Design of an antibody Fv against a DUF3088 family protein

The starting design was an antibody Fv, a paired heavy and light variable domain, modelled against a DUF3088 family protein (the sequence used may be one domain of it). Nothing was measured at the bench: every structure and effect described here came from computational prediction.

Target sequence: MSDAVRADLFLLKPGFGDPAFPDDVFFDRYSALLEGVLVAFPKLASAIQVHHVDFERPRREVIRLAGENCQTLPRLVLPPGLGSHHATDEFEGRRSVAGATSIVAVLVELYDIPPPHP

Starting design: VH: EVQLVESGPALVKPTQTLTLTCSFSGFSLSPSDVSISWIRQPPGKALEWLALIESYLGFTYITYSSSLKTRLTISKDTSKSQVVLTMTNMDPVDTATYYCARPYDDSPDYYHVFELWGRGTLVTVSS VL: QPVLTQPPSASGTPGQRVTISCSGSSSNLGYNDVSWYQQVPGTAPKLLIYGNSNRPSGVPDRFSGSKSATSASLAISGLQSEDEADYYCAAAEKPNSIEAVFGGGTKLTVL

Backbone model:
């Protein structure tokens, strides 16, 4: 596991700034949901590397793994060779998916966690 | 189900203030957590974004079209499950169908992506 | 001129594949996702594509989207008579903007 390529989960960092509101810092509730899932299911830590990024574009760390056209956060970039019909973006051999709900669906499908209660 | 219904006058005279109401309902959303945008469409022309009110847990953030901001005010009345848009100094060029819409609720990057639209209400500005 | 440029019209026959283009700038389409809306005359717009290529629930997979550099494309395969509508691309106005801008629209006729 430590030698295998992990999925990369890009989240907005807690306390991020937004140029539209220059005097404020925030947390992102969509990213926070995924942080909570990772805490609830610690087994995910061996399979998923978490990255905390700033709000402002260009999001260079995201671009490097997901491409310039796929900067929307939160975003899960799957390892090479792993796919899901929820993860339709592709860049340099890796599929990715954005949005908290879609990411949870991939985690349920591919990483064996229970589905969210309705 | 989530529903959005626009209401307001069908006819407004030049220089008057337009007041539009977006009534929202749905089983999965608290009124304090509903975000609403307004978009208009002049007859036979393209869509034009007007304003957004973002709300979550009592925190509210408002953004206006940069070209119309001096004429627009948006607010939310959670007790009535309504968002209200006012637009001052109406002119015949403001004749349009006015829509309220809900942003896609899955990412902070989607608040300019509109997943659910009301049916629209036509406002004619004429003497 | 609209900030996002679309051809004013497009046409096809049932079963064909039609593409509709959307051209922008480095500040809007270069850095921001494109979304696409279908508007049947007399009705409200309906979201077809968001995040460049994602379909909301209920949108048929014969609708597909792509974006490269400052250009985006909506493709409709297996064209059907009910696809006759106006189609609009949209994006954030510039990097880190909440303000949406829309293309001028493309009227699709199914022959």
């Amino acid at each position: 596991m430590s030698d295998a390529v992990r999925a990369d989960l890009f989240l907005l960092k807690p306390g991020f700034g937004d140029p539209a509101f220059p005097d404020d810092v925030f947390f992102d509730r969509y990213s926070a949901l995924l942080e909570g899932v990772l805490v609830a299911f610690p087994k995910l830590a061996s399979a998923i590397q978490v990255h905390h990024v700033d709000f402002e574009r260009p999001r260079r760390e995201v671009i490097r793994l997901a491409g310039e056209n796929c900067q929307t956060l939160p975003r899960l970039v799957l390892p090479p060779g792993l796919g899901s019909h929820h993860a339709t973006d592709e860049f340099e051999g890796r599929r990715s998916v954005a949005g908290a709900t879609s990411i949870v669906a991939v985690l349920v499908e591919l990483y064996d966690i229970p589905p969210p209660h309705p | 189900e989530v529903q959005l219904v626009e209401s307001g006058p069908a006819l407004v005279k030049p220089t008057q203030t337009l007041t539009l109401t977006c009534s929202f309902s749905g089983f999965s959303l608290s009124p304090s957590d509903v975000s609403i945008s307004w978009i208009r469409q002049p007859p036979g022309k393209a869509l034009e974004w007007l304003a957004l009110i973002e709300s979550y847990l009592g925190f509210t953030y408002i953004t206006y079209s940069s070209s119309l901001k001096t004429r627009l005010t948006i607010s939310k009345d959670t007790s009535k499950s309504q968002v209200v848009l006012t637009m001052t100094n109406m002119d015949p060029v403001d004749t349009a169908t006015y829509y309220c819409a809900r942003p896609y609720d899955d990412s902070p990057d989607y608040y300019h992506v509109f997943e659910l639209w009301g049916r629209g209400t036509l406002v004619t500005v004429s003497s | 001129q609209p900030v996002l440029t679309q051809p004013p019209s497009a046409s096809g026959t049932p079963g064909q594949r039609v593409t509709i283009s959307c051209s922008g700038s480095s500040s809007n389409l270069g850095y921001n996702d494109v979304s696409w809306y279908q508007q049947v005359p007399g009705t409200a717009p309906k979201l077809l594509i968001y995040g460049n290529s994602n379909r909301p629930s209920g949108v048929p997979d014969r609708f597909s989207g792509s974006k490269s550099a400052t250009s985006a494309s909506l493709a409709i395969s297996g064209l059907q008579s009910e696809d006759e509508a106006d189609y609009y691309c949209a994006a954030a106005e510039k990097p880190n903007s909440i303000e949406a801008v829309f293309g001028g629209g493309t009227k699709l006729t199914v022959l």

Binder residues carry the prefix H: (heavy) or L: (light), and target residues have none. Numbering runs sequentially along each chain and follows no antibody scheme.

CDR-H3 sat at the centre of the interface. H:Asp105 formed a salt bridge with Arg29, H:Asp106 lay against Gly99, Ala100 and Thr101, and H:Asp109 paired with Arg57 and Arg59. From CDR-H2, H:Tyr56 rested on Arg29, and H:Tyr61 on Phe21 and Phe26. The light chain reached Glu56 to Pro58, Asn69, Thr72, Thr88 and Asp89. Each mutant was built on the running best, initially this design, and compared with it.

Mutant 1. H:Tyr56 to Ile in CDR-H2 and H:Asp106 to Leu in CDR-H3 made no clear difference to predicted binding. Isoleucine packed on Arg29 as tyrosine had, and H:Leu57 joined it. H:Asp106 had hydrogen-bonded to the backbone of Ala100 and Thr101 and to the Thr101 side chain, whereas leucine only grazed Tyr30 and Gly99. Either those bonds were dispensable or the extra packing offset their loss. Neither edit was kept.

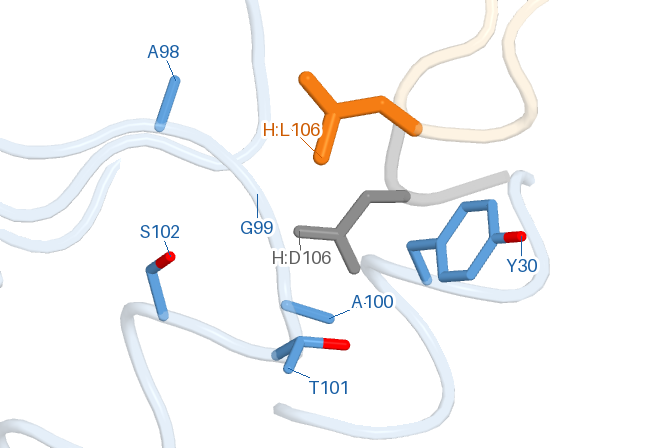
H:Asp106 to Leu near Tyr30 and Ala98 to Ser102, with the old side chain gray, the new one orange and target residues blue. Here and below, any dashes link polar atoms that lie close in one sampled model; the discussion ignores those that don't recur across predictions.

Mutant 2. The variant with H:Asp106 to Glu and H:Ser107 to Asn, both in CDR-H3, was predicted to be far less able to bind the target. Glutamate kept the charge, but of the original contacts it held only a hydrogen bond to Thr101. Asparagine packed on Thr72 and gave up the serine's bond to the Leu73 backbone. Lengthening two adjacent side chains may have spoiled a close fit to the target backbone, though the blame could not be divided. Both were discarded.

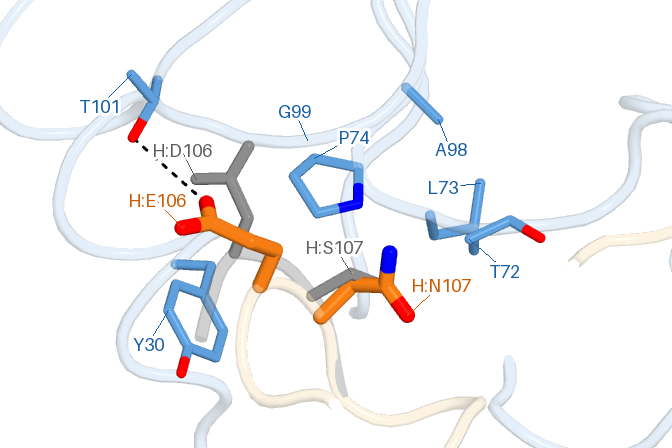
H:Asp106 to Glu and H:Ser107 to Asn, with Thr72, Leu73, Gly99 and Thr101.

Mutant 3. Carrying H:Asp106 to Trp, the binder was expected to bind worse than the running best. Tryptophan packed on Tyr30, Ala98 and Gly99 but made none of the aspartate's hydrogen bonds, and H:Asp105 and H:Pro108 stopped packing on Tyr30. The leucine mutant had shed the same contacts without a net cost, so the ring's bulk may have mattered, or that mutant's second edit may have compensated. Aspartate stayed.

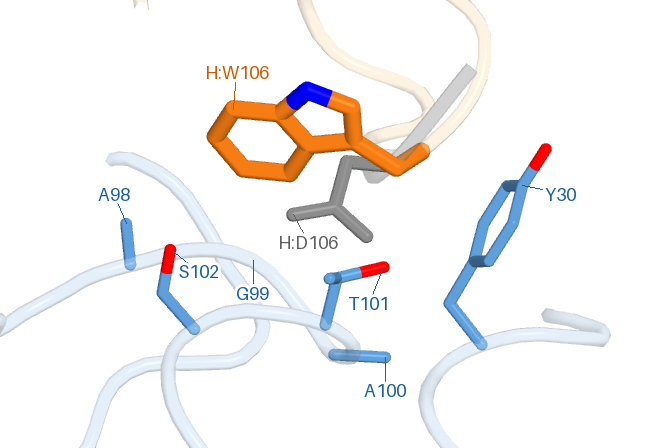
H:Asp106 to Trp beside Tyr30, Ala98 and Gly99.

Mutant 4. H:Pro108 to Lys, in CDR-H3, left predicted binding about the same. Proline had nestled against Leu12, Asp28 and Tyr30, and lysine kept only Tyr30. Meanwhile H:Asp106 gained hydrogen bonds to Ser102 and L:Pro95 met Arg57, which perhaps balanced the lost packing. The edit was not adopted.

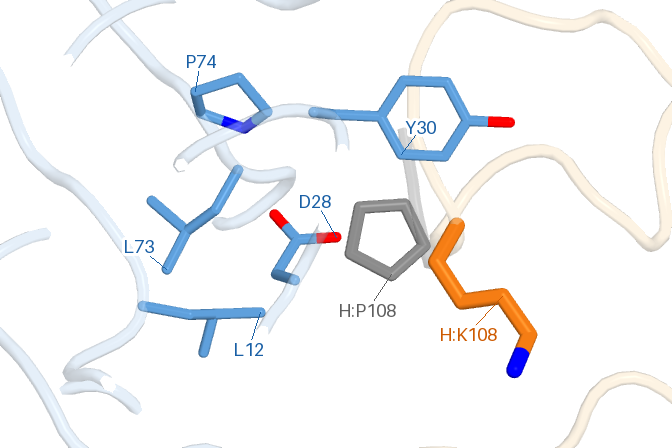
H:Pro108 to Lys among Leu12, Asp28 and Tyr30.

Mutant 5. The variant combining H:Asp109 to Glu in CDR-H3 with L:Asn96 to Gly in CDR-L3 was computed to be less able to bind. Glutamate preserved both salt bridges and a bond to the Leu73 backbone, but no longer packed on Thr72. Glycine lost the asparagine's packing on Glu56 and its bond to the Arg57 backbone. H:Tyr111 also let go of Arg29 and Tyr30. Either edit could have been responsible, and both were dropped.

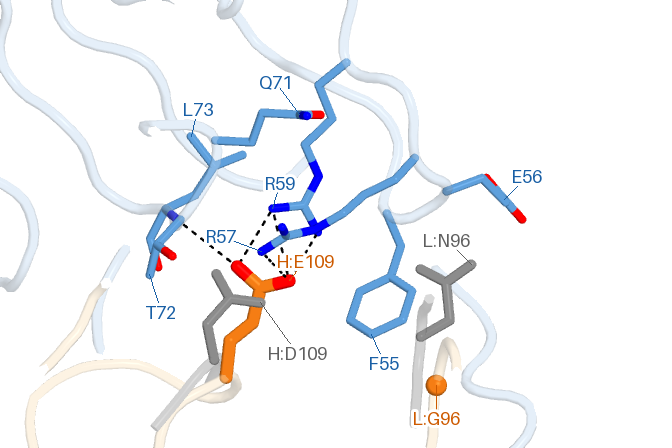
H:Asp109 to Glu and L:Asn96 to Gly, with Glu56, Arg57, Arg59, Thr72 and Leu73.

Mutant 6. Carrying L:Gly51 to Ser in CDR-L2, the binder was predicted to bind better than the running best. Glycine had made no lasting contact, while serine brushed Asn69 and Thr72. L:Asn54 took over the hydrogen bond to Asp89 from L:Ser53, L:Ile98 packed on Ala20, and H:Tyr111 lost its bonds to Arg29 and Tyr30. A small hydroxyl side chain plausibly suited this polar patch and steadied the loop. This mutant became the running best.

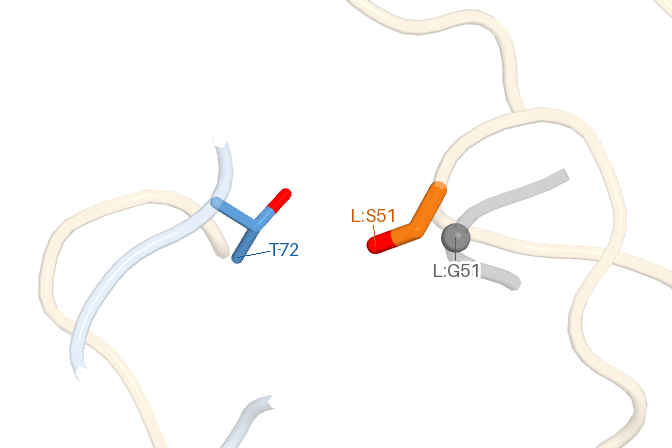
L:Gly51 to Ser next to Thr72.

Mutant 7. L:Glu99 to Arg, in CDR-L3, weakened predicted binding. Neither residue had a stable contact with the target, but the Asp89 bond reverted to L:Ser53 and L:Ile98 left Ala20. The charge reversal may have acted indirectly, perhaps by disfavoring an arginine-rich target surface. Glutamate was retained.

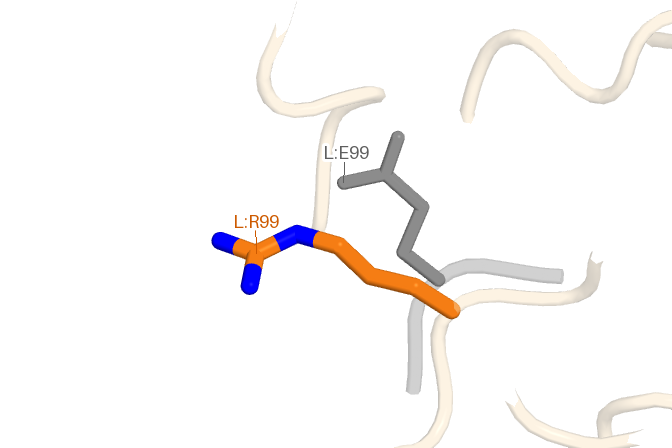
L:Glu99 to Arg, with no target residue close enough to draw.

Mutant 8. The H:Tyr56 to Lys variant was predicted to be just as able to bind. Lysine packed on Arg29 despite their like charges, and no other contact changed. Tyrosine, isoleucine and lysine had now all made this contact, suggesting that a stretch of hydrocarbon was enough. The running best was unchanged.

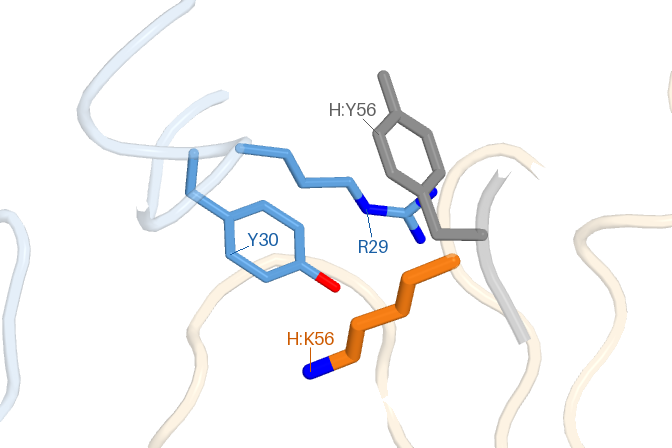
H:Tyr56 to Lys near Arg29 and Tyr30.

Mutant 9. With H:Tyr110 to Ala in CDR-H3, the binder was expected to bind worse than the running best. The ring had covered Thr72, which alanine did not reach, and H:Asp105 also lost its packing on Tyr30. The tyrosine probably both buried target surface and supported its own loop, and it stayed.

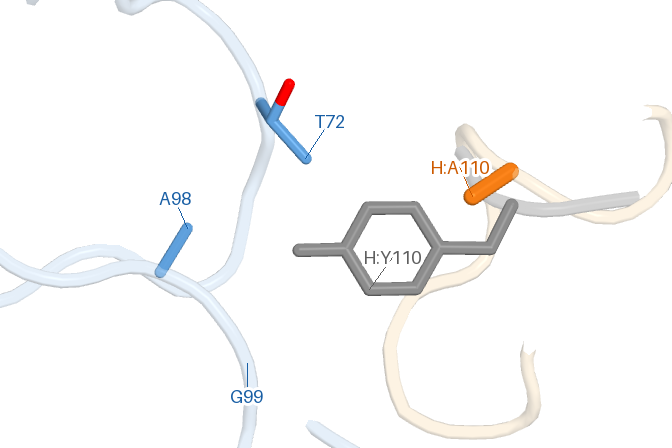
H:Tyr110 to Ala, with Thr72, Ala98 and Gly99.

Mutant 10. H:Ser32 to Gly in CDR-H1, together with L:Ser51 to Gly, made predicted binding worse. H:32 stayed clear of the target either way. Glycine at L:51 lost the light touch on Asn69 and Thr72, the Asp89 bond returned to L:Ser53, and L:Ile98 left Ala20. Since this undid the edit of mutant 6, the reversion was the likelier cause, though it was not isolated here. Both serines were kept.

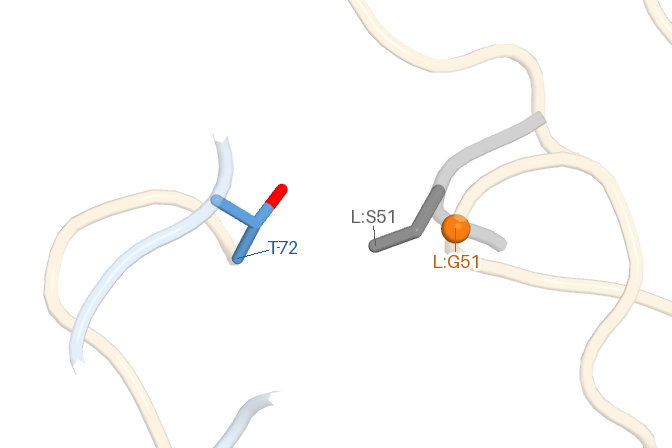
L:Ser51 to Gly next to Thr72.

Mutant 11. The H:Glu54 to Asp variant, in CDR-H2, was computed to be better able to bind the target. Glutamate had skimmed Phe21, whereas aspartate skimmed Arg29, and nothing else changed. An acid should be more comfortable near arginine than near phenylalanine, but such faint contacts did not establish a cause. This became the running best.

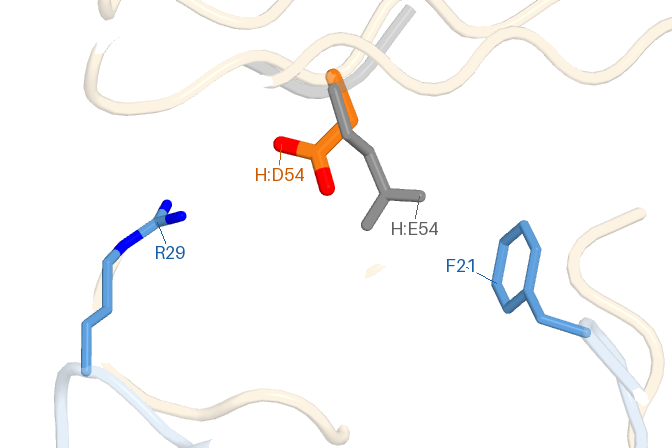
H:Glu54 to Asp, with Phe21 and Arg29.

Mutant 12. Carrying H:Leu29 to Pro in CDR-H1, the binder was predicted to bind like the running best. Neither residue engaged the target. The salt bridge from H:Asp105 to Arg29 disappeared without evident cost, suggesting it was not essential by itself. The edit was set aside.

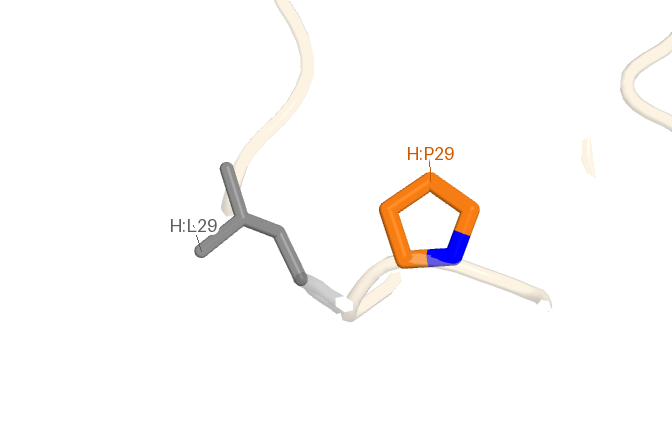
H:Leu29 to Pro, with no target residue within drawing range.

Mutant 13. L:Pro56 to His in CDR-L2, paired with L:Asn96 to Gly, had no clear effect on predicted binding. L:56 was off the interface before and after. L:Asn96 packed on Pro19 in this running best, and glycine merely brushed Pro19 and Ala20, an apparently affordable loss. Neither edit went forward.

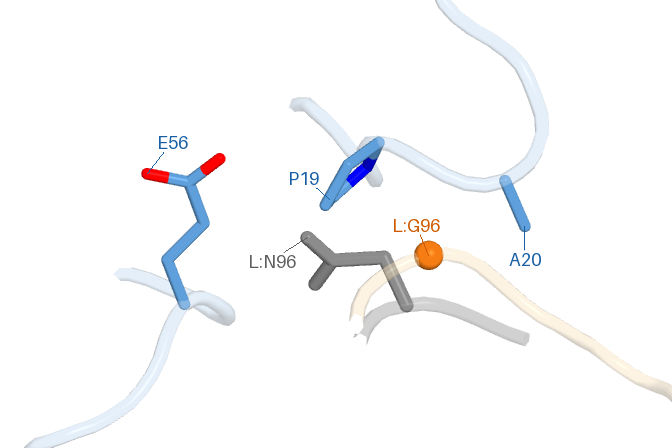
L:Asn96 to Gly near Pro19, Ala20 and Glu56.

Mutant 14. The variant with L:Asn96 to Gly alone was predicted to bind as well as the running best. Packing on Pro19 again gave way to faint contacts, here with Asp18, Pro19 and Ala20. This tolerance pointed toward H:Asp109 to Glu as the problem in mutant 5, although the asparagine had different partners then. L:Asn96 remained.

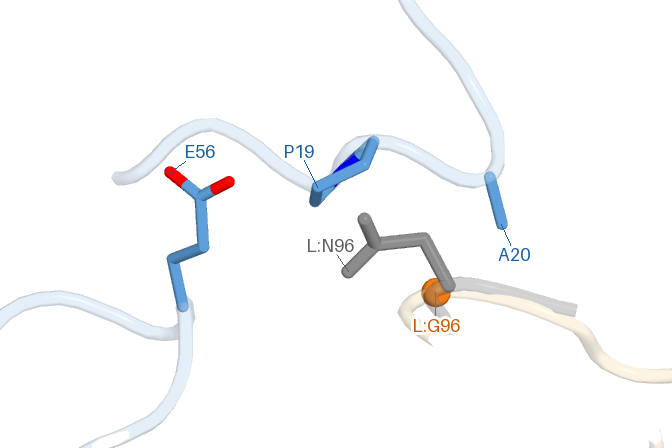
L:Asn96 to Gly, with Pro19, Ala20 and Glu56.

Mutant 15. Carrying H:Asp105 to Glu in CDR-H3 and L:Ser51 to Gly, the binder was expected to bind worse than the running best. Aspartate had paired with Arg29 and both packed on and hydrogen-bonded to Tyr30, while the longer glutamate only grazed them. Glycine removed a hydrogen bond that L:Ser51 by now made to Thr72. H:Tyr111 regained its bonds to Arg29 and Tyr30, evidently without making up the difference. The reversion alone might have explained the decline, and both edits were rejected.

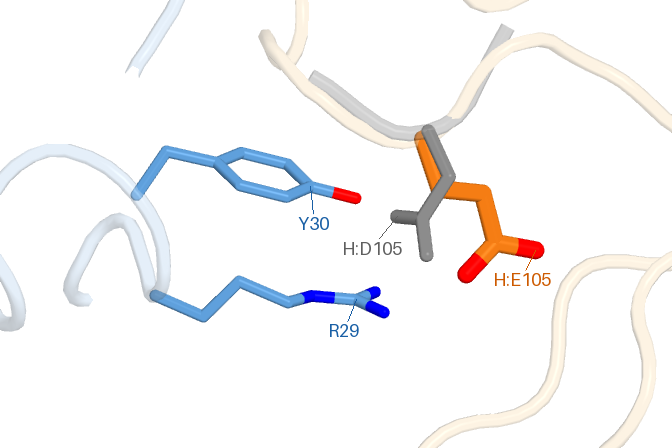
H:Asp105 to Glu beside Arg29 and Tyr30.

Mutant 16. H:Tyr111 to Val in CDR-H3 and L:Gly30 to Arg in CDR-L1 together improved predicted binding. H:Tyr111 had no persistent target contact in the running best, nor did valine. Where glycine had touched nothing, arginine packed on Glu68 and formed a salt bridge with it. Neighbouring L:Tyr31 traded its packing on Arg57 for Pro58 and Glu68. The new charge pair was a plausible source of the gain, but neither edit was tested alone. Both were kept.

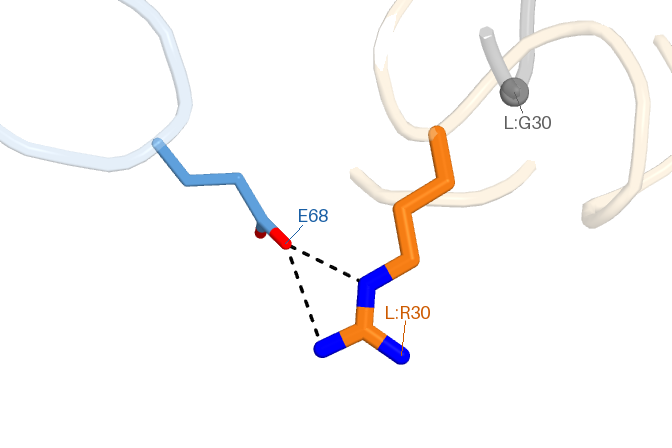
L:Gly30 to Arg with Glu68.

Mutant 16 was the best design overall, carrying H:Glu54 to Asp, H:Tyr111 to Val, L:Gly30 to Arg and L:Gly51 to Ser. It was predicted to bind far better than the starting design, and its interface was modelled with confidence.

Final design: VH: EVQLVESGPALVKPTQTLTLTCSFSGFSLSPSDVSISWIRQPPGKALEWLALIDSYLGFTYITYSSSLKTRLTISKDTSKSQVVLTMTNMDPVDTATYYCARPYDDSPDYVHVFELWGRGTLVTVSS VL: QPVLTQPPSASGTPGQRVTISCSGSSSNLRYNDVSWYQQVPGTAPKLLIYSNSNRPSGVPDRFSGSKSATSASLAISGLQSEDEADYYCAAAEKPNSIEAVFGGGTKLTVL

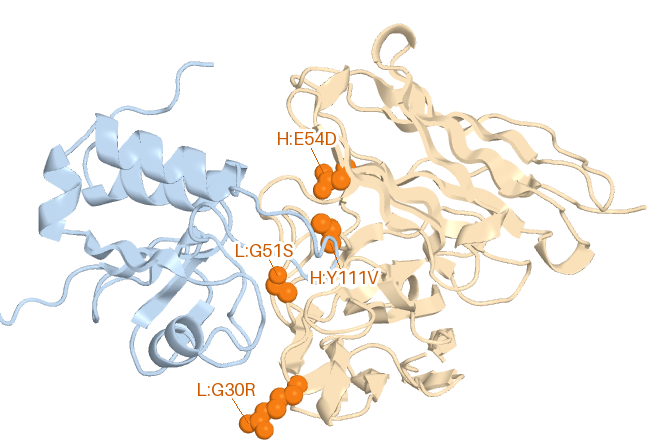
The whole final complex, with the target pale blue, the binder pale orange and side chains that differ from the start as orange spheres.

The predictions favored a CDR-H3 of short polar residues fitted closely to the target: H:Asp105 at Arg29 and Tyr30, H:Asp106 at Ala100 and Thr101, H:Ser107 at the Leu73 backbone, and H:Asp109 at Arg57 and Arg59. They also favored the ring of H:Tyr110 over Thr72. Around this core, they preferred serine at L:51 and aspartate at H:54, and supported arginine at L:30 facing Glu68, alongside valine at H:111. H:Tyr61 covered Phe21 and Phe26 but was never varied, while H:56, H:108 and L:96 tolerated the replacements tried.

The predictions argued against tryptophan at H:106, alanine at H:110, arginine at L:99 and a return to glycine at L:51. Every mutant that lengthened a CDR-H3 aspartate to glutamate was also predicted to bind worse. Each carried a second edit, so the inference is tentative, but side-chain length appeared to matter here as well as charge.